Side-chain chemistry in a minibinder for a ribonuclease P protein

The target was the ribonuclease P protein component from Verrucomicrobiae: MPAEPKGSLGLPASRRIKQSREFARIKSGGRRLTLGCLILNWSLGPEPRPPRLGVIVSRKVGCAVVRNRAKRLLRESFRLNQARLPASLRLVLVARASIASKDFVQVERDFMTALRQARLLTEPTQA

The starting design was a minibinder of 65 residues: QSEEEEFAMALAGRVRGYEALDEEGRKALLEFLRKNGMTAKEFLESVDVEDVELILEFVKDFLNQ

The two are predicted to dock like this:
């Protein structure tokens, strides 16, 4: 009879629990998330009100024309998707330099991915 | 220290909420900016006036609230 394969059943249960806890700790670590061309800072306010957005685009992104375009792209991403955000949400977006080379589709994708990762999207439309 | 004073002076007349910002609020804002990789001067040069009030509200609640 052939021997059983090397019987290490992989990680012991205590190792798997540790990995699961570490993953949860990372996701719960703060209200700031860097993704793609932006840094997402967020909080939920105590009062029921529509979602609100503040945008910060520093000189590291480029000249005034480039910065104004970046502001517009971030604000448009928010406006087109704000119905999917919870009430009382406050977002502060800080642009990273890479935004200067992105078009709207790319910026909106980074924005939505960051929101999804932060668990800030209300139930999306299903296919 | 001198960055805090310069920041306070630059903000004092720009936004109604800033006139009432106490030392704790100023420290919270500076810490928030540092975590986002910018100085107070960069912030003032980078933010539109219409967004400042929201950011101040956010920052006052961000620390321990």

The site combined a sheet surface, including target N41, G54, I56, V92 and V94, with a basic border that included R32, R52, R59, K71, R75 and R90. The binder laid F32, M38, F43, L54, I55 and F58 against the sheet, while its E45, D48, D51, E57 and D61 formed salt bridges with the border.

All structures and outcomes here were computed from predictions of the interface, and none was measured. Each step made several substitutions in the reference, the best binder so far, and was compared with it.

The first step was E45Q+V47Y+D51Q+F58V. Binder E45 and D51 had paired with target R59 and R75, V47 had no steady partner, and F58 had rested on target N41, W42, S43 and V92. For this binder, predicted association was disfavored relative to the reference. The glutamines made hydrogen bonds but no salt bridges, Y47 found no partner, and V58 reached only target R90. Lost charge and lost aromatic bulk probably both contributed.

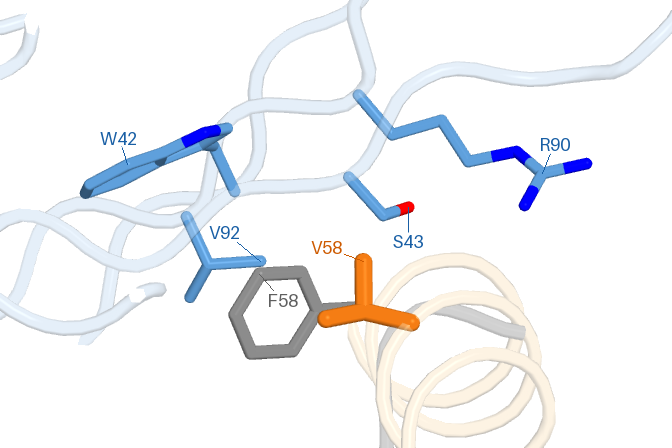
F58V near target W42, S43, R90 and V92, with the old binder laid onto the new pose, the old side chain gray, the new one orange and target residues blue. The close-ups each come from a single predicted structure, whose polar contacts are dashed; the discussion ignores those that don't recur across predictions.

In V47Y+D61Y, the unengaged V47 changed along with D61, which had formed a salt bridge with target R90. Upon these substitutions, the modelled complex formed less readily. Y61 lay against target P46 and R90, while Y47 again stayed free. Ring packing may have been a poor exchange for the charge pair, though Y47 could also have cost something.

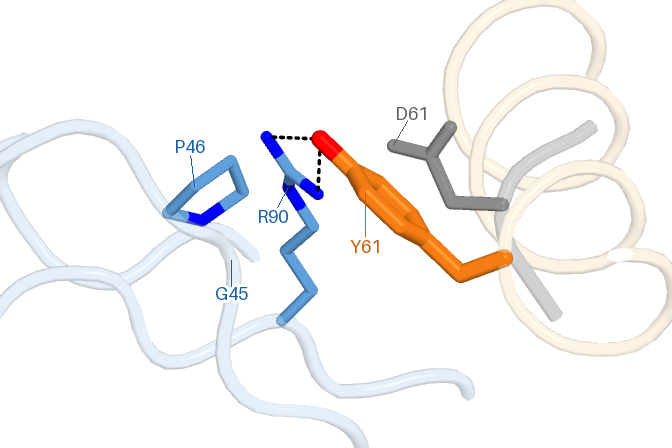
D61Y with target G45, P46 and R90.

Next came F32Y+E42N+L54Q+F62Y. Binder F32 had touched target N41 and V92, and L54 had touched target R52, L53 and R90. E42 and F62 had only grazed target K60 and R31, respectively. In silico, the set was expected to lower affinity. Y32 left V92 and hydrogen-bonded to target N41, which binder N36 no longer did. Q54 lost R90, and Y62 engaged R31. The added hydroxyl at position 32 may have upset an existing hydrogen bond.

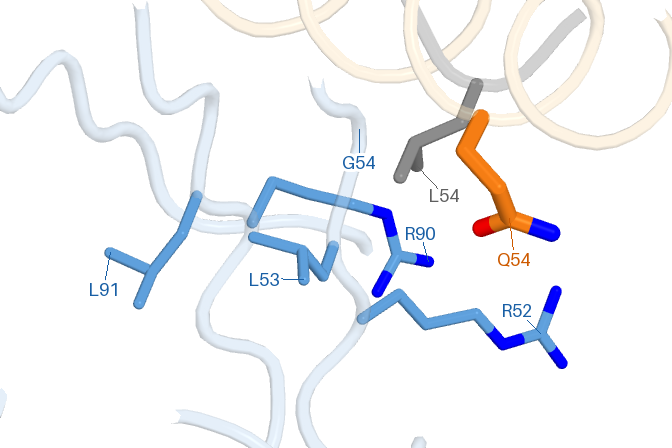
L54Q with target R52, L53, G54, R90 and L91.

I55S+F62D replaced the isoleucine seated on target I56 and V92 and the phenylalanine at the fringe of target R31. The computed association was weaker than the reference's. S55 scarcely reached the two hydrophobic residues, and D62 had no lasting contact. Serine's small polar side chain probably left that patch poorly covered.

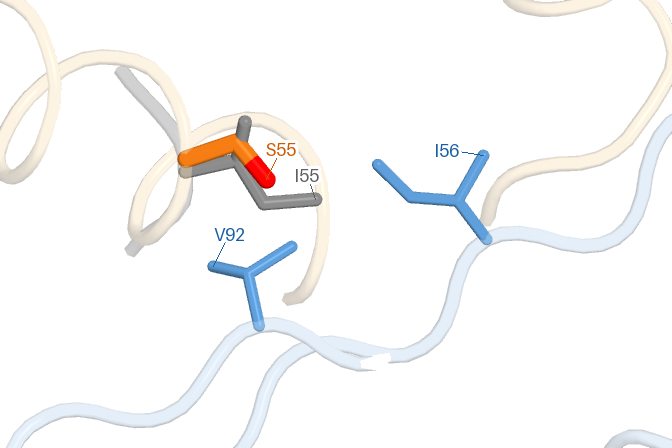
I55S near target I56 and V92, with the old binder laid onto the new pose.

F32Y+M38Y+I55L+F62L altered the binder's cover over the sheet: F32 on target N41 and V92, M38 on target I56 and V94, and I55 on target I56 and V92, along with the peripheral F62. The modelled complex formed far less readily. Y38 kept the methionine's partners and added target S58, but L55 lost steady contact, and Y32 again took over the hydrogen bond to N41. Leucine is as hydrophobic as isoleucine, so shape may have mattered too.

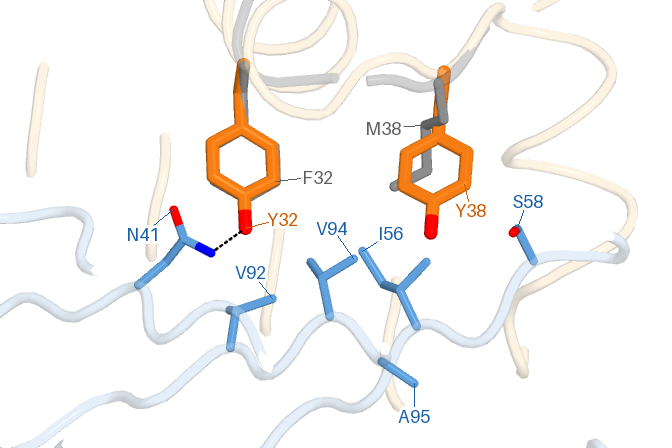
M38Y and F32Y with target N41, I56, S58, V92 and V94.

R14Y+F32Y+V47L+E57D changed two unengaged binder residues, R14 and V47, together with F32 on the sheet and E57, the partner of target R52. The prediction was a large fall in affinity. No reliable binding arrangement emerged, so contacts could not explain the result.

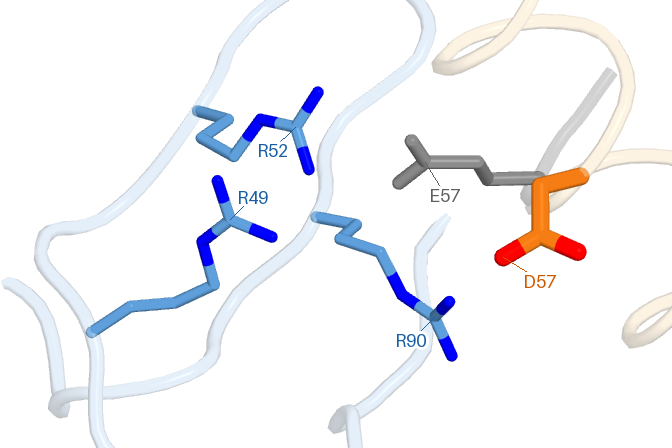
E57D near target R49, R52 and R90, with the variant laid onto the earlier design's pose.

The following step was F32Q+V47D+D48H+L54Q. Besides the sheet contacts of F32 and L54 and the free V47, it involved D48, which had bridged target K71 and R75. Predicted association was strongly disfavored, and the binder could not be placed with confidence. Two hydrophobic contacts had turned polar and a well-placed carboxylate was gone, any of which might have been responsible.

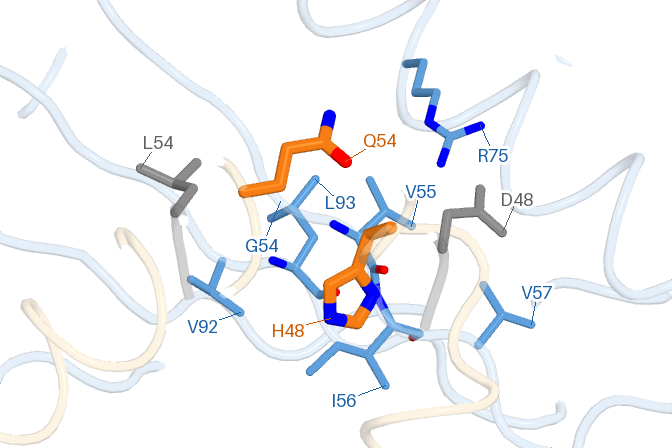
L54Q and D48H near target G54, V55, I56 and R75, with the variant laid onto the earlier design's pose.

M38R+L54V replaced the methionine on target I56 and V94 and the leucine on target R52, L53 and R90. Upon this change, the computed complex formed less readily. R38 left the hydrophobic pair and hydrogen-bonded to target S58, close to the like charge of target R59. V54 lost R90, and binder F32 lost its packing. Repulsion and thinner coverage of the sheet were plausible causes.

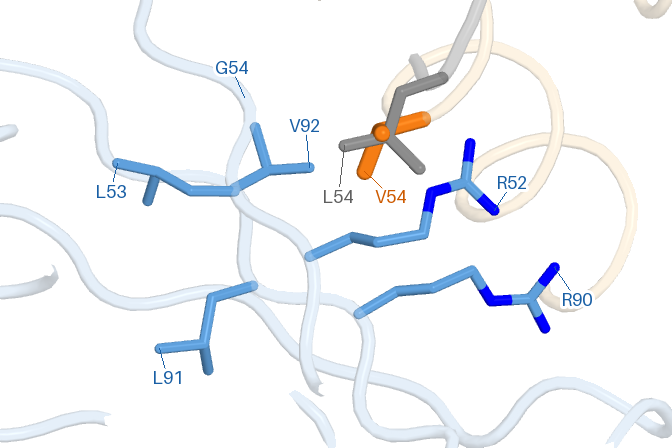
L54V with target R52, L53, G54 and R90.

F32L+E45H+D48V+I55G involved both kinds of contact: F32 and I55 had covered target V92, while E45 had paired with target R59 and D48 with target K71 and R75. In silico, affinity was expected to drop sharply. The model gave no dependable placement. Removing both acids while shrinking both hydrophobic side chains probably left too little to position the binder.

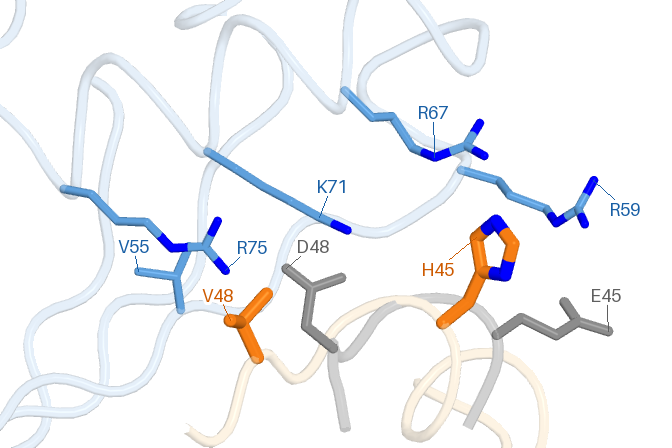
D48V and E45H near target R59, K71 and R75, with the variant laid onto the earlier design's pose.

In F32L+D51V, the ring on target N41 and V92 changed alongside D51, which had touched target G54, hydrogen-bonded to the backbone of target V55 and paired with target R75. The prediction favored the reference over this variant. L32 only brushed N41, and V51 sat on target G54 and I56. Valine could pack, but it could supply neither of aspartate's polar interactions, a likely part of the cost.

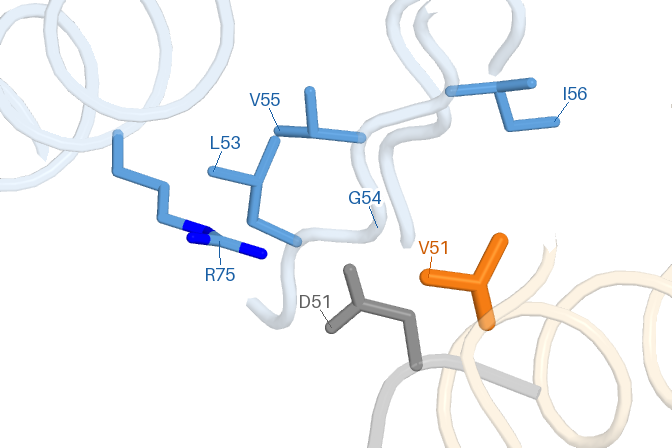
D51V with target G54, V55, I56 and R75.

N36H+E42W followed. Binder N36 had hydrogen-bonded to target N41 and touched target V94, whereas E42 had only skimmed target K60. The modelled complex formed much less readily, with no trustworthy geometry. Histidine may have fitted the asparagine's space badly, but the bulky tryptophan could not be excluded.

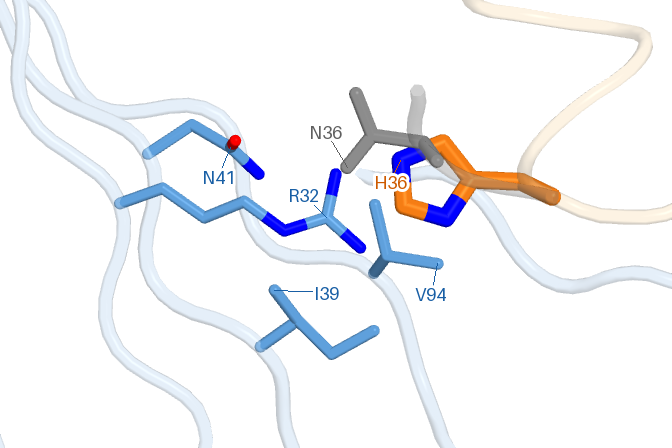
N36H with target R32, I39, N41 and V94.

E45K+I55K put lysines in place of the partner of target R59 and the residue covering target I56 and V92. A large loss of affinity was predicted, and the binder's position remained uncertain. Presumably one lysine faced a like charge and the other a nonpolar surface, both unfavorable settings for a cation.

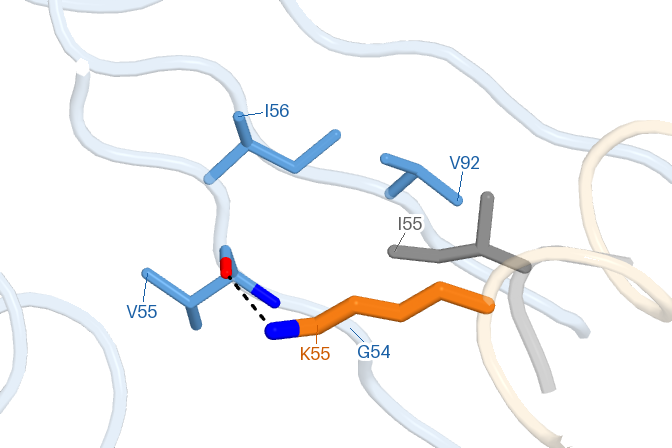
I55K with target G54, V55, I56 and V92.

E45D+D51A+E57W+F58V changed the acids paired with target R59, R75 and R52, respectively, and the ring lying across target N41, W42, S43 and V92. Computed association was heavily disfavored relative to the reference. D45 kept its salt bridge, and W57 spread over target S43, G45, P46 and R90. However, A51 hardly touched the target, V58 lost N41 and S43, and binder D61 paired with target R31 instead of R90. The tryptophan's new packing apparently could not offset the losses.

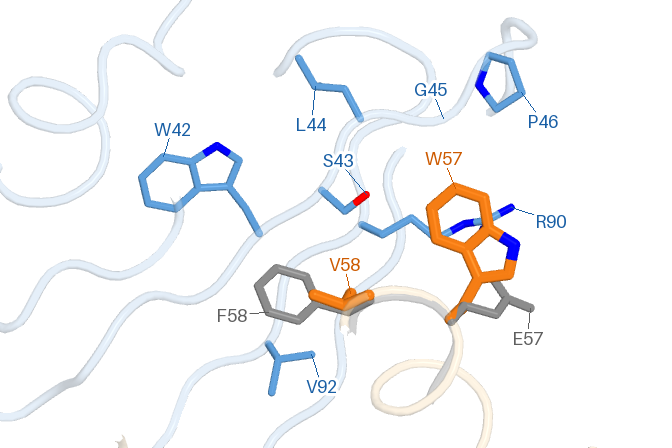
F58V and E57W near target W42, S43, P46, R90 and V92, with the old binder laid onto the new pose.

F32W+E42A+L54K+F62H revisited F32, on target N41 and V92, and L54, on target R52, L53 and R90, plus the marginal E42 and F62. In the model, the complex formed less readily. W32 kept its partners and added target I56, and H62 hydrogen-bonded to the backbone of target S28. K54 touched only target G54, and binder G37 lost its hydrogen bond to target K60. Lysine probably suited the arginine-flanked site poorly, so tryptophan's own effect stayed unclear.

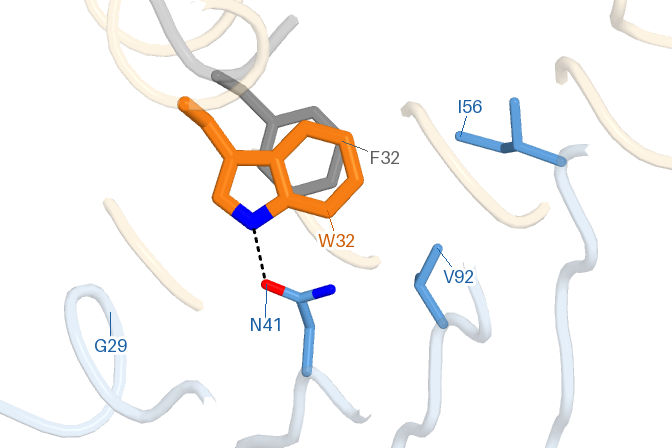
F32W with target G29, N41, I56 and V92.

S46G+L54Y replaced the serine resting on target S58 and the leucine on target R52, L53 and R90. In silico, the pair was expected to raise affinity, and this binder became the reference. G46 made a main-chain hydrogen bond with target V57, and its backbone also bonded to target K71. Y54 lay on target R52, L53, G54 and L91 and hydrogen-bonded to the backbones of R52 and L91. Binder E57 gave up its salt bridge to R52.

Glycine may have let the backbone approach more closely, while tyrosine combined a broad ring with a hydrogen-bonding tip, as glutamine, valine and lysine could not. The credit could not be divided between the two substitutions.

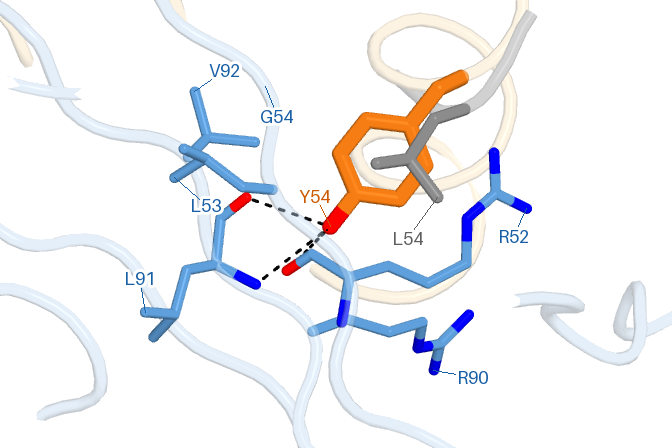
L54Y with target R52, L53, G54, R90, L91 and V92.

That reference then received K35E+E42D+V59A+F62Q. Binder K35 had lain against the like-charged target R32, E42 now touched target S58, V59 had no steady target contact, and F62 rested on target R31. Predicted association was favored over the reference, and all four substitutions were carried forward. E35 formed a salt bridge with R32, Q62 hydrogen-bonded to the backbone of target W42, D42 stayed on S58, and A59 remained out of contact. Turning repulsion into attraction was a plausible source of the gain, though it was not tested alone.

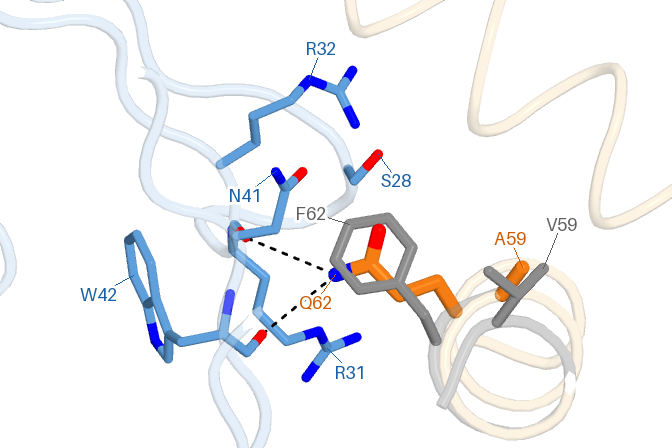
F62Q and V59A with target R31, R32, N41 and W42.

F58R+Q62P changed the ring now covering target N41, W42, R90, L91 and V92, and the glutamine bonded to W42. Upon these substitutions, the modelled complex formed less readily. R58 hydrogen-bonded to target S43 and kept V92, but brought its charge close to R90. P62 made no stable contact. Repulsion, reduced packing and proline's tendency to disrupt helices could each have contributed.

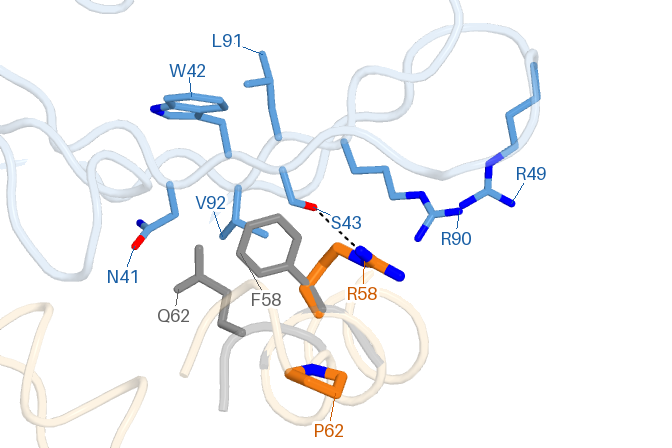
F58R and Q62P with target N41, W42, S43, R90 and V92.

In F32N+E57D, F32 had still been resting on target N41 and V92, while E57 only grazed target R90. Affinity was predicted to fall steeply. D57 gained a salt bridge to R90, but N32 made only glancing contact with target R32 and N41. Since position 57 had gained an interaction, the missing phenyl ring was the likelier cause.

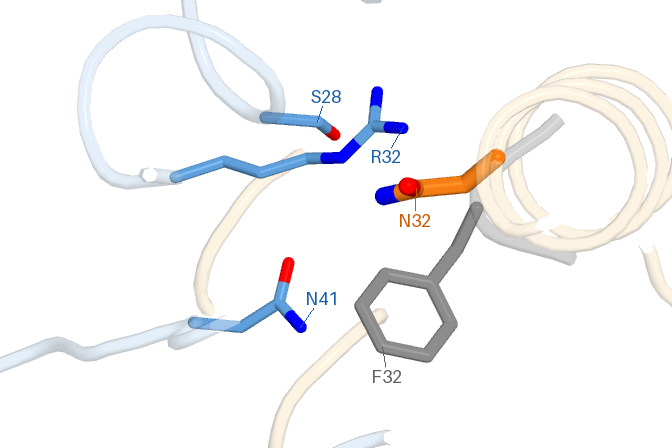
F32N near target S28, R32 and N41, with the old binder laid onto the new pose.

V47E+D48Y changed neighboring loop residues. V47 had lightly touched target V55 and K71, and D48 had paired with target K71 and R75. For this binder, computed association was disfavored relative to the reference. E47 formed salt bridges with target R67 and K71 and a main-chain bond with target V57, while Y48 hardly engaged. Binder G46 and D51 lost their hydrogen bonds to the target backbone, and I55 lost target V92. Moving the charge by one residue seemed to disturb the surrounding fit.

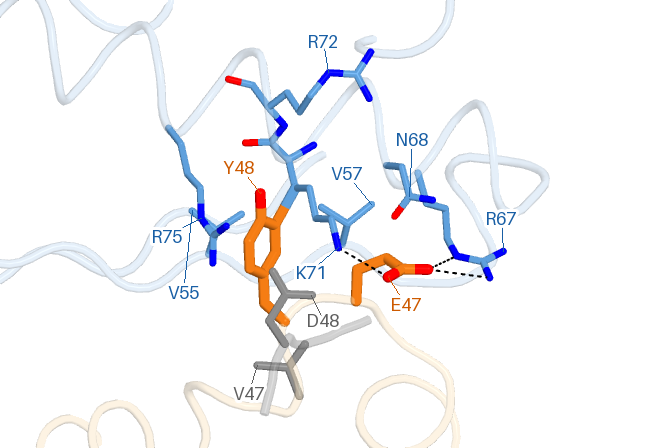
V47E and D48Y with target V55, V57, R67, K71 and R75.

The best design overall therefore carried K35E+E42D+S46G+L54Y+V59A+F62Q. It had a confidently modelled interface and was predicted to bind far better than the start.

Its sequence was: QSEEEEFAMALAGRVRGYEALDEEGRKALLEFLRENGMTAKDFLEGVDVEDVEYILEFAKDQLNQ

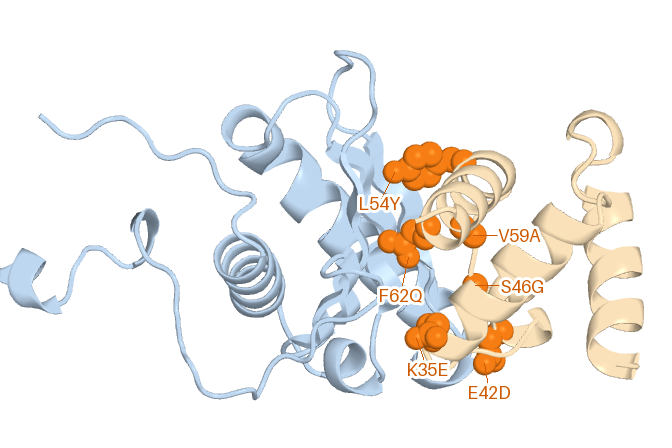
The whole final complex, with the target pale blue, the binder pale orange and side chains that differ from the start as orange spheres.

Because substitutions always came in groups, the preferences at single positions remained inferences. Over the target's sheet, the predictions favored a well-fitted hydrophobic cover: phenylalanine at binder positions 32 and 58, methionine at 38, isoleucine at 55 and the unchanged F43. They also favored side chains that met the sheet's hydrogen-bonding groups, namely N36 with target N41, Y54 with the backbones of target R52 and L91, and Q62 with the backbone of target W42. Glycine at 46 appeared to suit a close approach to target V57.

Around the border, the predictions favored acids, with binder E35 facing target R32, E45 facing R59, D48 facing K71 and R75, D51 facing R75, and D61 facing R90. They weighed against positive charges near the target's arginines, smaller or more polar replacements for the hydrophobic cover, and trading the acids at 48 and 51 for new contacts nearby.